# Side-chain changes in a nanobody designed against SpoVG

The target is the putative septation protein SpoVG from Mycoplasmatota, or possibly one domain of it.

Target sequence: MQVTDVKIRKISGESRLRGVASITFDNSFVLNDIRVIEGARGIFIAMPSRKTTKGTFRDIAHPVNTETRQIIEECIKVKYQDLLDNPVEEEHEK

Starting nanobody (VHH, 115 residues): QVQLQESGGGLVQPGGSLRLSCAASGSISSIQRMGWYRQPPGKQREWVATIIKFGTKLYADSVKGRFAISRDNAKNTVYLQMNDLKPEDTAVYYCNAKRNRKQSWGQGTQVTVSS

Here is the predicted structure of the unmutated complex.
């Protein structure tokens, strides 16, 4: 399973949410709504999730091994850093 | 600390090819990622391509399909094969490596695409 595309939309605002990413595997499957979040130790990557009726969060999709998790996270971090270094003209999303 | 040395730059006609090399001191298998950046004349440095520890490769949209990054662990070397070169590819190309959250940079190699 190979990453074949990564897209990120930068999010500005007061929250710790810095971006929303999608990742495409094998030109065949896309995972949307991956969140780029500013944490205490730097940027971390959160899988798409939904809030359960009990008030907890459950991932809709997630990697099942460390290698795949690291691949997804590093791919998104590289593209996020590129977005920071070479910003696209004005996005006014909140 | 990783020390990086680029080579392979030069002058080439549009449509031509070049292969850049980046030799690393130490084991590159312990490096989280290695990649290439470029600084066009009068512009900010921009990302070109990255190879991640497990072999996954990423490219900037402007070079997809034309450039290929690869790694030779036996030689501690990362390559950038640049095909179908265009004048806008003219830049100083820098090798970059990230290990233990620290980045290391090469001194750069000039690539000029001109008639």
């Amino acid at each position: 399973m190979q990453v074949t595309d990564v897209k990120i939309r930068k999010i500005s605002g007061e929250s710790r949410l810095r971006g929303v990413a999608s990742i495409t595997f094998d030109n065949s499957f896309v995972l949307n709504d991956i969140r780029v979040i500013e944490g205490a130790r730097g940027i971390f990557i959160a899988m798409p999730s939904r809030k359960t009726t009990k008030g907890t969060f459950r991932d809709i999709a997630h990697p099942v091994n460390t290698e795949t998790r690291q691949i997804i996270e590093e791919c998104i971090k590289v593209k996020y850093q590129d977005l920071l270094d070479n910003p696209v003209e004005e996005e006014h999303e909140k | 600390q990783v020390q990086l040395q680029e080579s392979g730059g030069g002058l080439v006609q549009p449509g031509g090819s070049l292969r850049l090399s980046c030799a690393a001191s130490g084991s590159i298998s312990s490096i989280q990622r290695m990649g290439w950046y470029r600084q066009p004349p009068g512009k900010q440095r921009e990302w070109v391509a990255t190879i991640i520890k497990f072999g996954t490769k990423l490219y900037a949209d402007s070079v997809k399909g034309r450039f290929a990054i690869s790694r030779d662990n036996a030689k501690n070397t990362v390559y950038l094969q640049m095909n179908d070169l265009k004048p806008e590819d003219t830049a100083v190309y820098y090798c970059n490596a990230k290990r233990n959250r620290k980045q290391s940079w090469g001194q750069g190699t000039q690539v000029t695409v001109s008639s």

The site is a helical face running from target E67 to D82, with V3, D5 and loop residue R41 nearby. The nanobody meets it through CDR2, R33 in CDR1, R101 in CDR3, and framework residues including W47 and K64. Numbering is sequential along each chain and follows no antibody scheme.

All structures and binding outcomes here are computed, not measured. Each step mutates the reference, meaning the best design so far. Mutated residues always belong to the nanobody.

## CDR2 and CDR3 positions

Step 1 is F54→T, in CDR2, where phenylalanine packs against target E67, Q70 and I71. Versus the reference, the variant is predicted to be the weaker binder. It has no reliable pose; a short, β-branched side chain may fit this patch poorly.

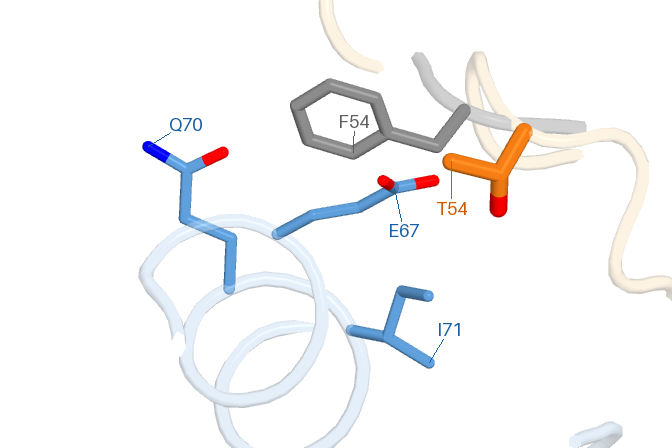
F54→T beside target E67, Q70 and I71, with the old side chain gray, the new one orange and target residues blue. Throughout, dashed lines are the polar contacts of just the one model drawn; a bond that most other predictions lack is treated as absent in the text.

Step 2, F54→I + L58→S, replaces the same ring and a CDR2 leucine lying against target C75 and V78. Predicted binding deteriorates sharply. The complex cannot be modelled with confidence. Lost nonpolar surface is a plausible cause, but the two mutations cannot be separated.

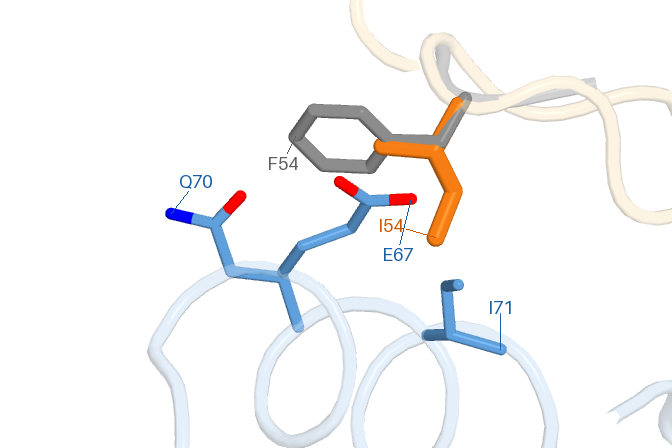
F54→I laid onto the earlier design's pose, with target E67, Q70 and I71.

Step 3 is K98→Y, at a CDR3 lysine with no steady target contact. Set against the reference, the variant is a stronger predicted binder, and it becomes the new reference. The tyrosine also lacks a steady partner, so contacts do not explain the gain.

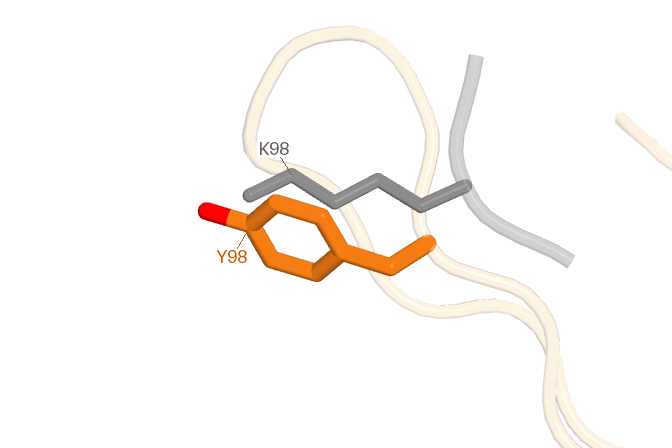
K98→Y, with no target residue close enough to draw.

Step 4, F54→N, again removes the ring from target E67, Q70 and I71. Predicted affinity is neither gained nor lost, and F54 stays. Asparagine retains only the contact with I71, which suggests that an aromatic ring is dispensable here.

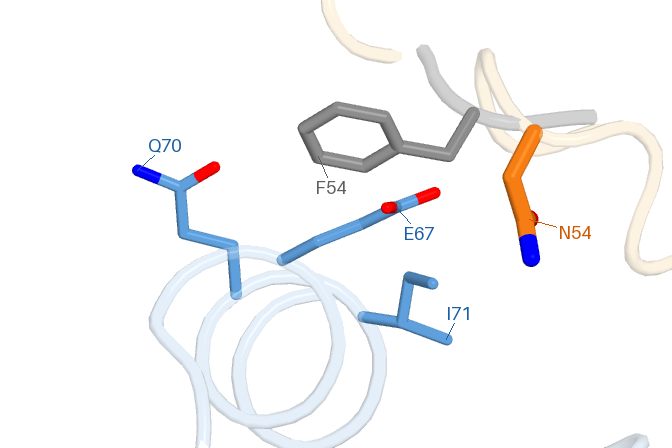
F54→N beside target E67, Q70 and I71.

Step 5 is L58→P, at the leucine covering target C75 and V78. The variant is probably much the weaker binder. No dependable pose emerges. Proline has less reach and lacks a backbone NH, so it may disturb both the packing and the local fold.

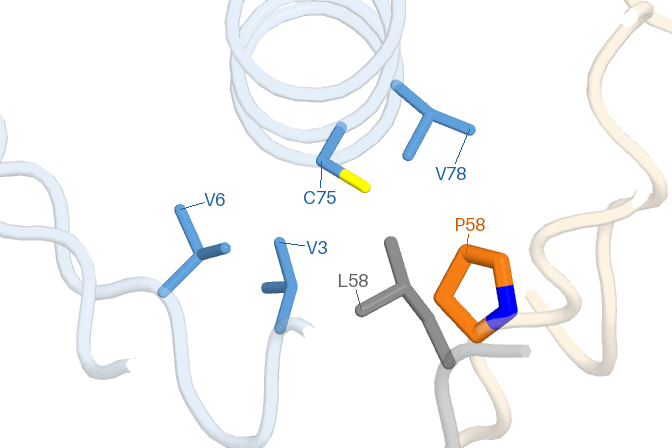
L58→P near target V3, V6, C75 and V78.

Step 6, Q103→T, shortens a CDR3 glutamine that only grazes target Q81. Modelled binding remains comparable, and the mutation is not kept. Threonine makes no steady contact, but there was apparently little to lose.

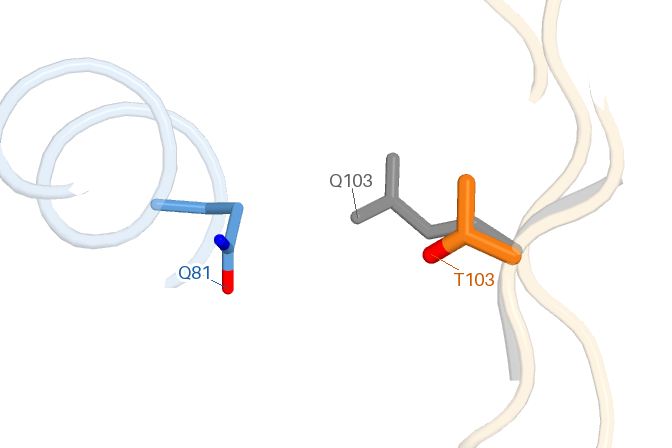
Q103→T near target Q81.

Step 7 is L58→S + R101→Y. The leucine rests on target C75 and V78, while the arginine now only brushes target R41. The variant is a far weaker predicted binder than the reference. Its placement is uncertain. L58→S is shared with step 2, which casts suspicion on it without clearing the tyrosine.

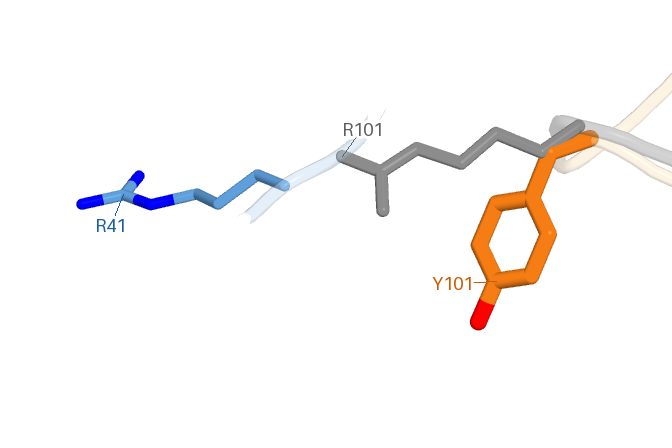
R101→Y laid onto the earlier design's pose, with target R41.

## The helical face from E67 to D85

Step 8 is R33→W + F54→K. The CDR1 arginine forms a salt bridge with target E74 and packs on V78; F54 covers E67, Q70 and I71. Predicted affinity rises greatly, and both mutations enter the reference.

The pose shifts. W33 lies across target K77, V78 and Q81, and K54 touches E67 and I71. Nanobody Q32 now hydrogen-bonds to target E74, and framework Y37 packs against and hydrogen-bonds to target D82, while W47 leaves V78. The broad indole may cover the helix better than arginine, and lysine may suit the acidic surroundings, but neither can be credited alone.

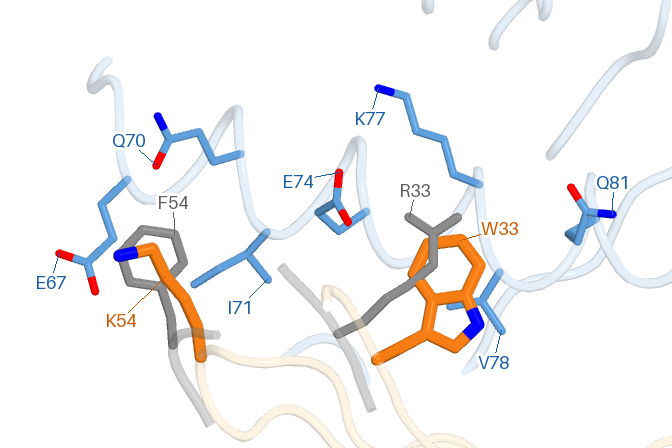
R33→W + F54→K with target E67, Q70, I71, E74, K77, V78 and Q81.

Step 9 repeats Q103→T, with the glutamine now packing on target Q81 and hydrogen-bonding to D85. Versus the reference, this variant is probably the stronger binder, and it is carried forward. T103 keeps a hydrogen bond to D85 and also packs against it. Nanobody Y98 gains a hydrogen bond to target Q81, although W47 loses contact with D82. The shorter side chain may let Y98 settle against Q81. The contrast with step 6 suggests that this mutation's value depends on the pose.

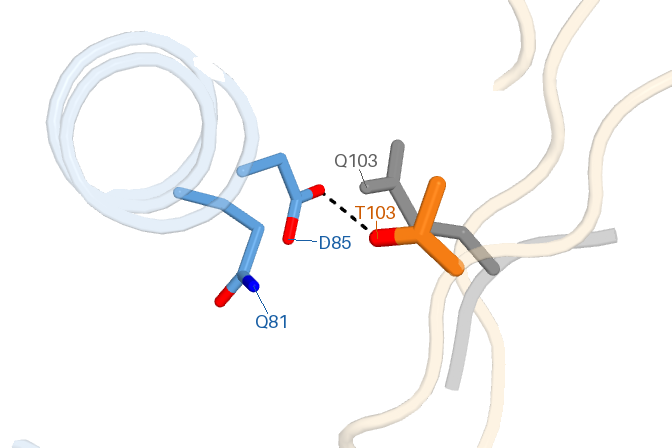
Q103→T beside target Q81 and D85.

Step 10 is W33→Y + L58→M. The tryptophan spans target K77, V78 and Q81, and the leucine now sits on D5, V6 and C75. Computed binding deteriorates markedly. Y33 reaches only V78, and M58 touches V6, C75 and V78. Nanobody K64 gains a hydrogen bond to the backbone of target T4, but Q32 loses its bond to E74. Reduced coverage of the helix may be responsible, though methionine could contribute.

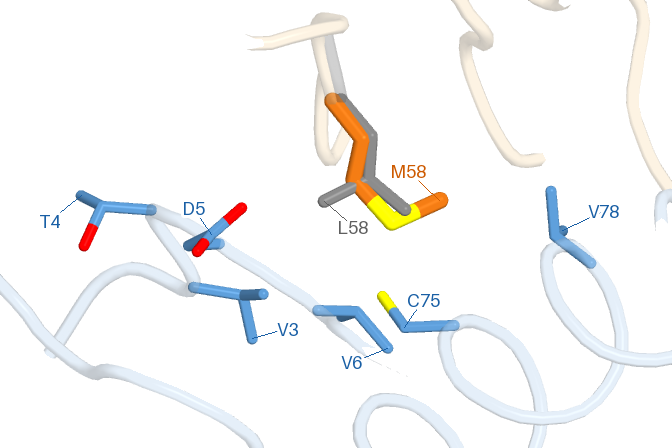
L58→M among target V3, T4, D5, V6, C75 and V78.

Step 11, L58→G + T103→S, alters the contacts with target D5, V6 and C75 and with D85. The variant is expected to bind far more weakly than the reference. No pose is well defined. Serine keeps a hydroxyl whereas glycine removes the whole side chain, so position 58 is the likelier cause, although this is not isolated.

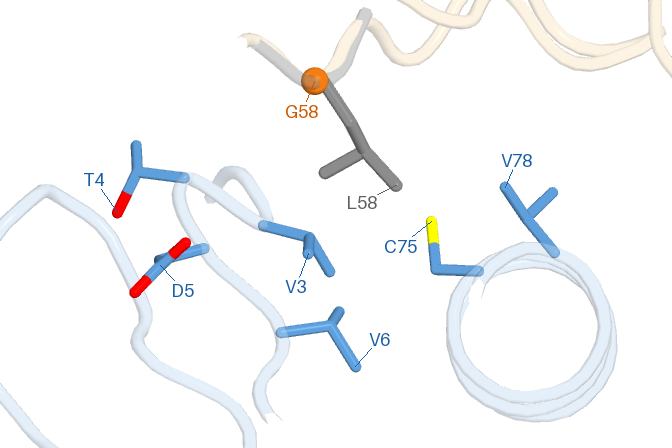
L58→G laid onto the earlier design's pose, with target V3, T4, D5, V6, C75 and V78.

Step 12 is N100→D, at a CDR3 position with no lasting target contact. Predicted affinity is essentially unchanged, and N100 is retained. Aspartate finds no partner either, so the added charge probably lies outside the interface.

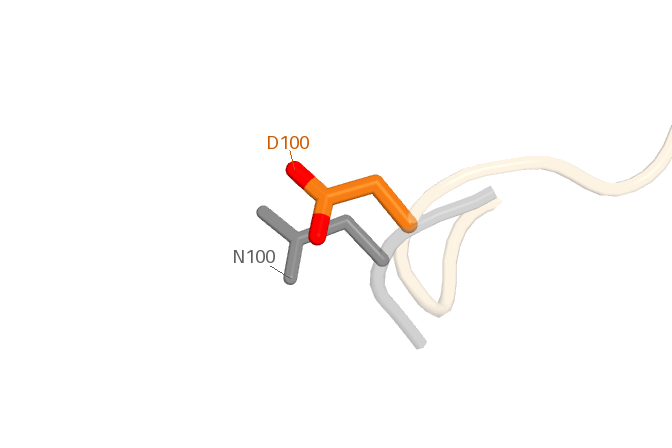
N100→D, with no target residue close enough to draw.

Step 13, W33→Q + L58→M, replaces the ring over target K77, V78 and Q81 and the leucine against D5, V6 and C75. The variant is probably a much weaker binder than the reference. It yields no trustworthy pose, whereas the same methionine gave one alongside Y33. That difference suggests an aromatic side chain at 33 helps hold this arrangement.

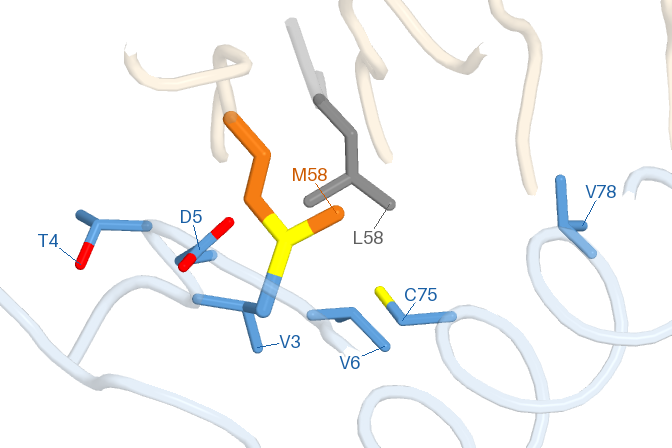
L58→M near target V3, T4, D5, V6, C75 and V78.

## Contacts around I71, E74 and V78

Step 14 is I52→Y, at a CDR2 isoleucine packed against target I71. Predicted binding falls steeply. The model cannot place the nanobody reliably, perhaps because tyrosine is too bulky for the space beside the helix.

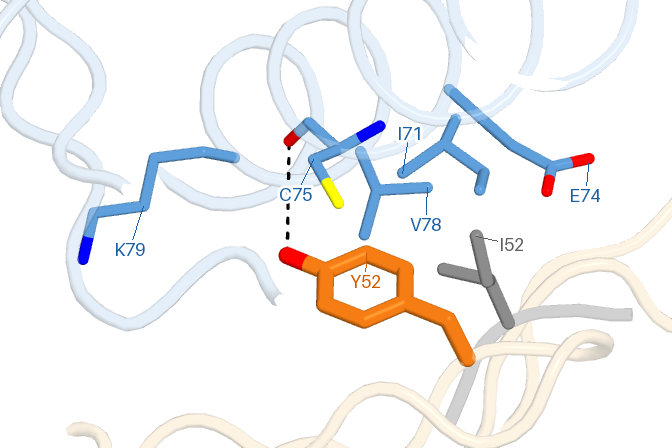
I52→Y near target I71, E74, C75, V78 and K79.

Step 15 is I52→V + Y98→S. I52 contacts target I71, while Y98 packs against and hydrogen-bonds to Q81. Set against the reference, the variant is a far weaker predicted binder. V52 merely skims target E74 and V78, S98 has no steady contact, and Q32 loses its bond to E74. Both side chains appear too short to reach their former partners, and either could account for the loss.

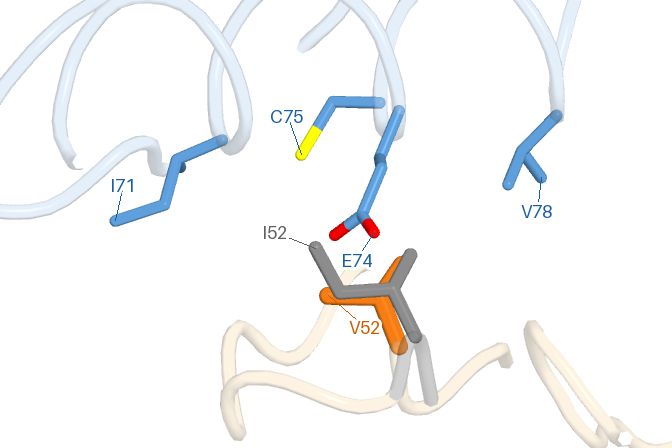
I52→V beside target I71, E74, C75 and V78.

Step 16, T50→F, enlarges a CDR2 threonine resting on target V78. Much predicted affinity is lost. F50 touches V78 and D82, and nanobody Y37 and Q44 gain hydrogen bonds to target N86 and E89, respectively. However, the Q32 bond to E74 and the packing of I52 on I71 disappear. The ring may wedge the nanobody away from that part of the helix, at a cost the new contacts do not repay.

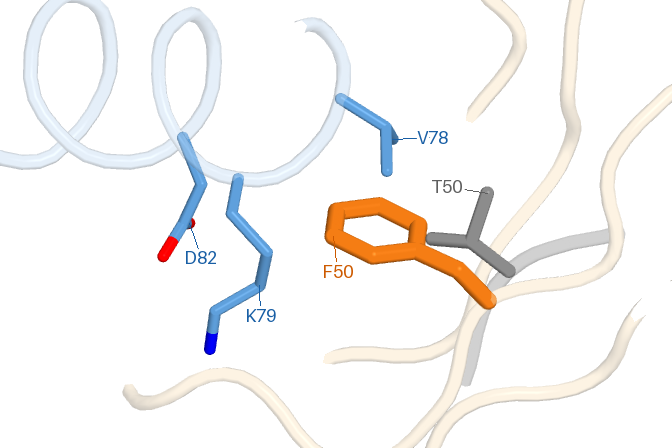
T50→F beside target V78, K79 and D82.

Step 17 is Q32→P + Y98→K, at the residues hydrogen-bonded to target E74 and Q81, respectively. The variant is probably by far the weaker binder. Its pose is unresolved. Proline cannot donate a hydrogen bond and may distort CDR1, while lysine lacks the ring that lay on Q81; their separate effects are unknown.

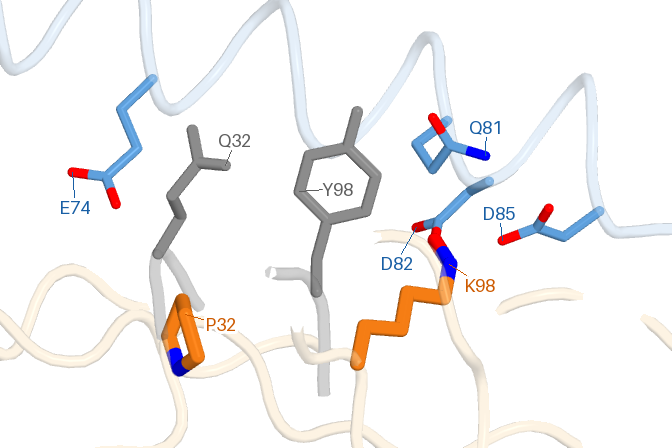
Q32→P + Y98→K with target E74, Q81, D82 and D85.

## What the target favors

The best design is that of step 9, carrying R33→W + F54→K + K98→Y + Q103→T. It has a confidently modelled interface and is predicted to bind far better than the starting nanobody.

Final sequence: QVQLQESGGGLVQPGGSLRLSCAASGSISSIQWMGWYRQPPGKQREWVATIIKKGTKLYADSVKGRFAISRDNAKNTVYLQMNDLKPEDTAVYYCNAYRNRKTSWGQGTQVTVSS

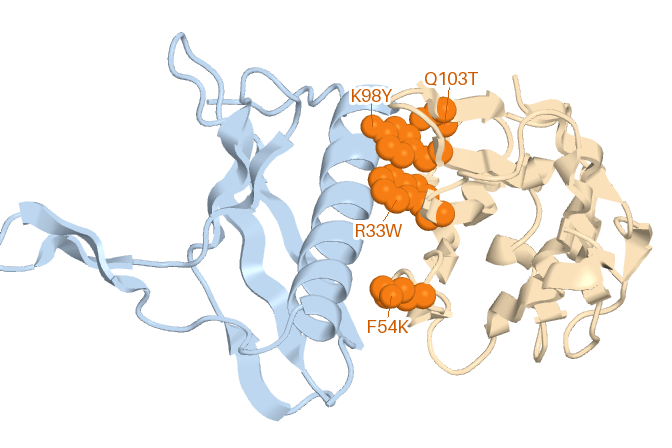
The final complex, with the target pale blue, the nanobody pale orange and side chains that differ from the start as orange spheres.

The predictions favor close packing along the target helix: a broad aromatic at nanobody position 33 over K77, V78 and Q81, a small residue at 50 against V78, and isoleucine at 52 against I71. Leucine at 58 bridges C75 and the strand bearing D5 and V6. Every variant replacing it fares much worse, although only proline is tested alone. Position 54 accepts asparagine and, together with W33, lysine.

Around this core, the models favor neutral hydrogen-bonding side chains: nanobody Q32 for target E74, Y98 for Q81, Y37 for D82 and T103 for D85. Framework K64 and D61 add salt bridges to target D5 and K7, respectively, although these pairings are untested.

The predictions argue against bulky rings at 50 or 52 and against proline at 58. Less conclusively, because these changes come in pairs, they also disfavor shrinking the side chains at 33, 52, 58 or 98 and giving up the hydrogen bond to target E74.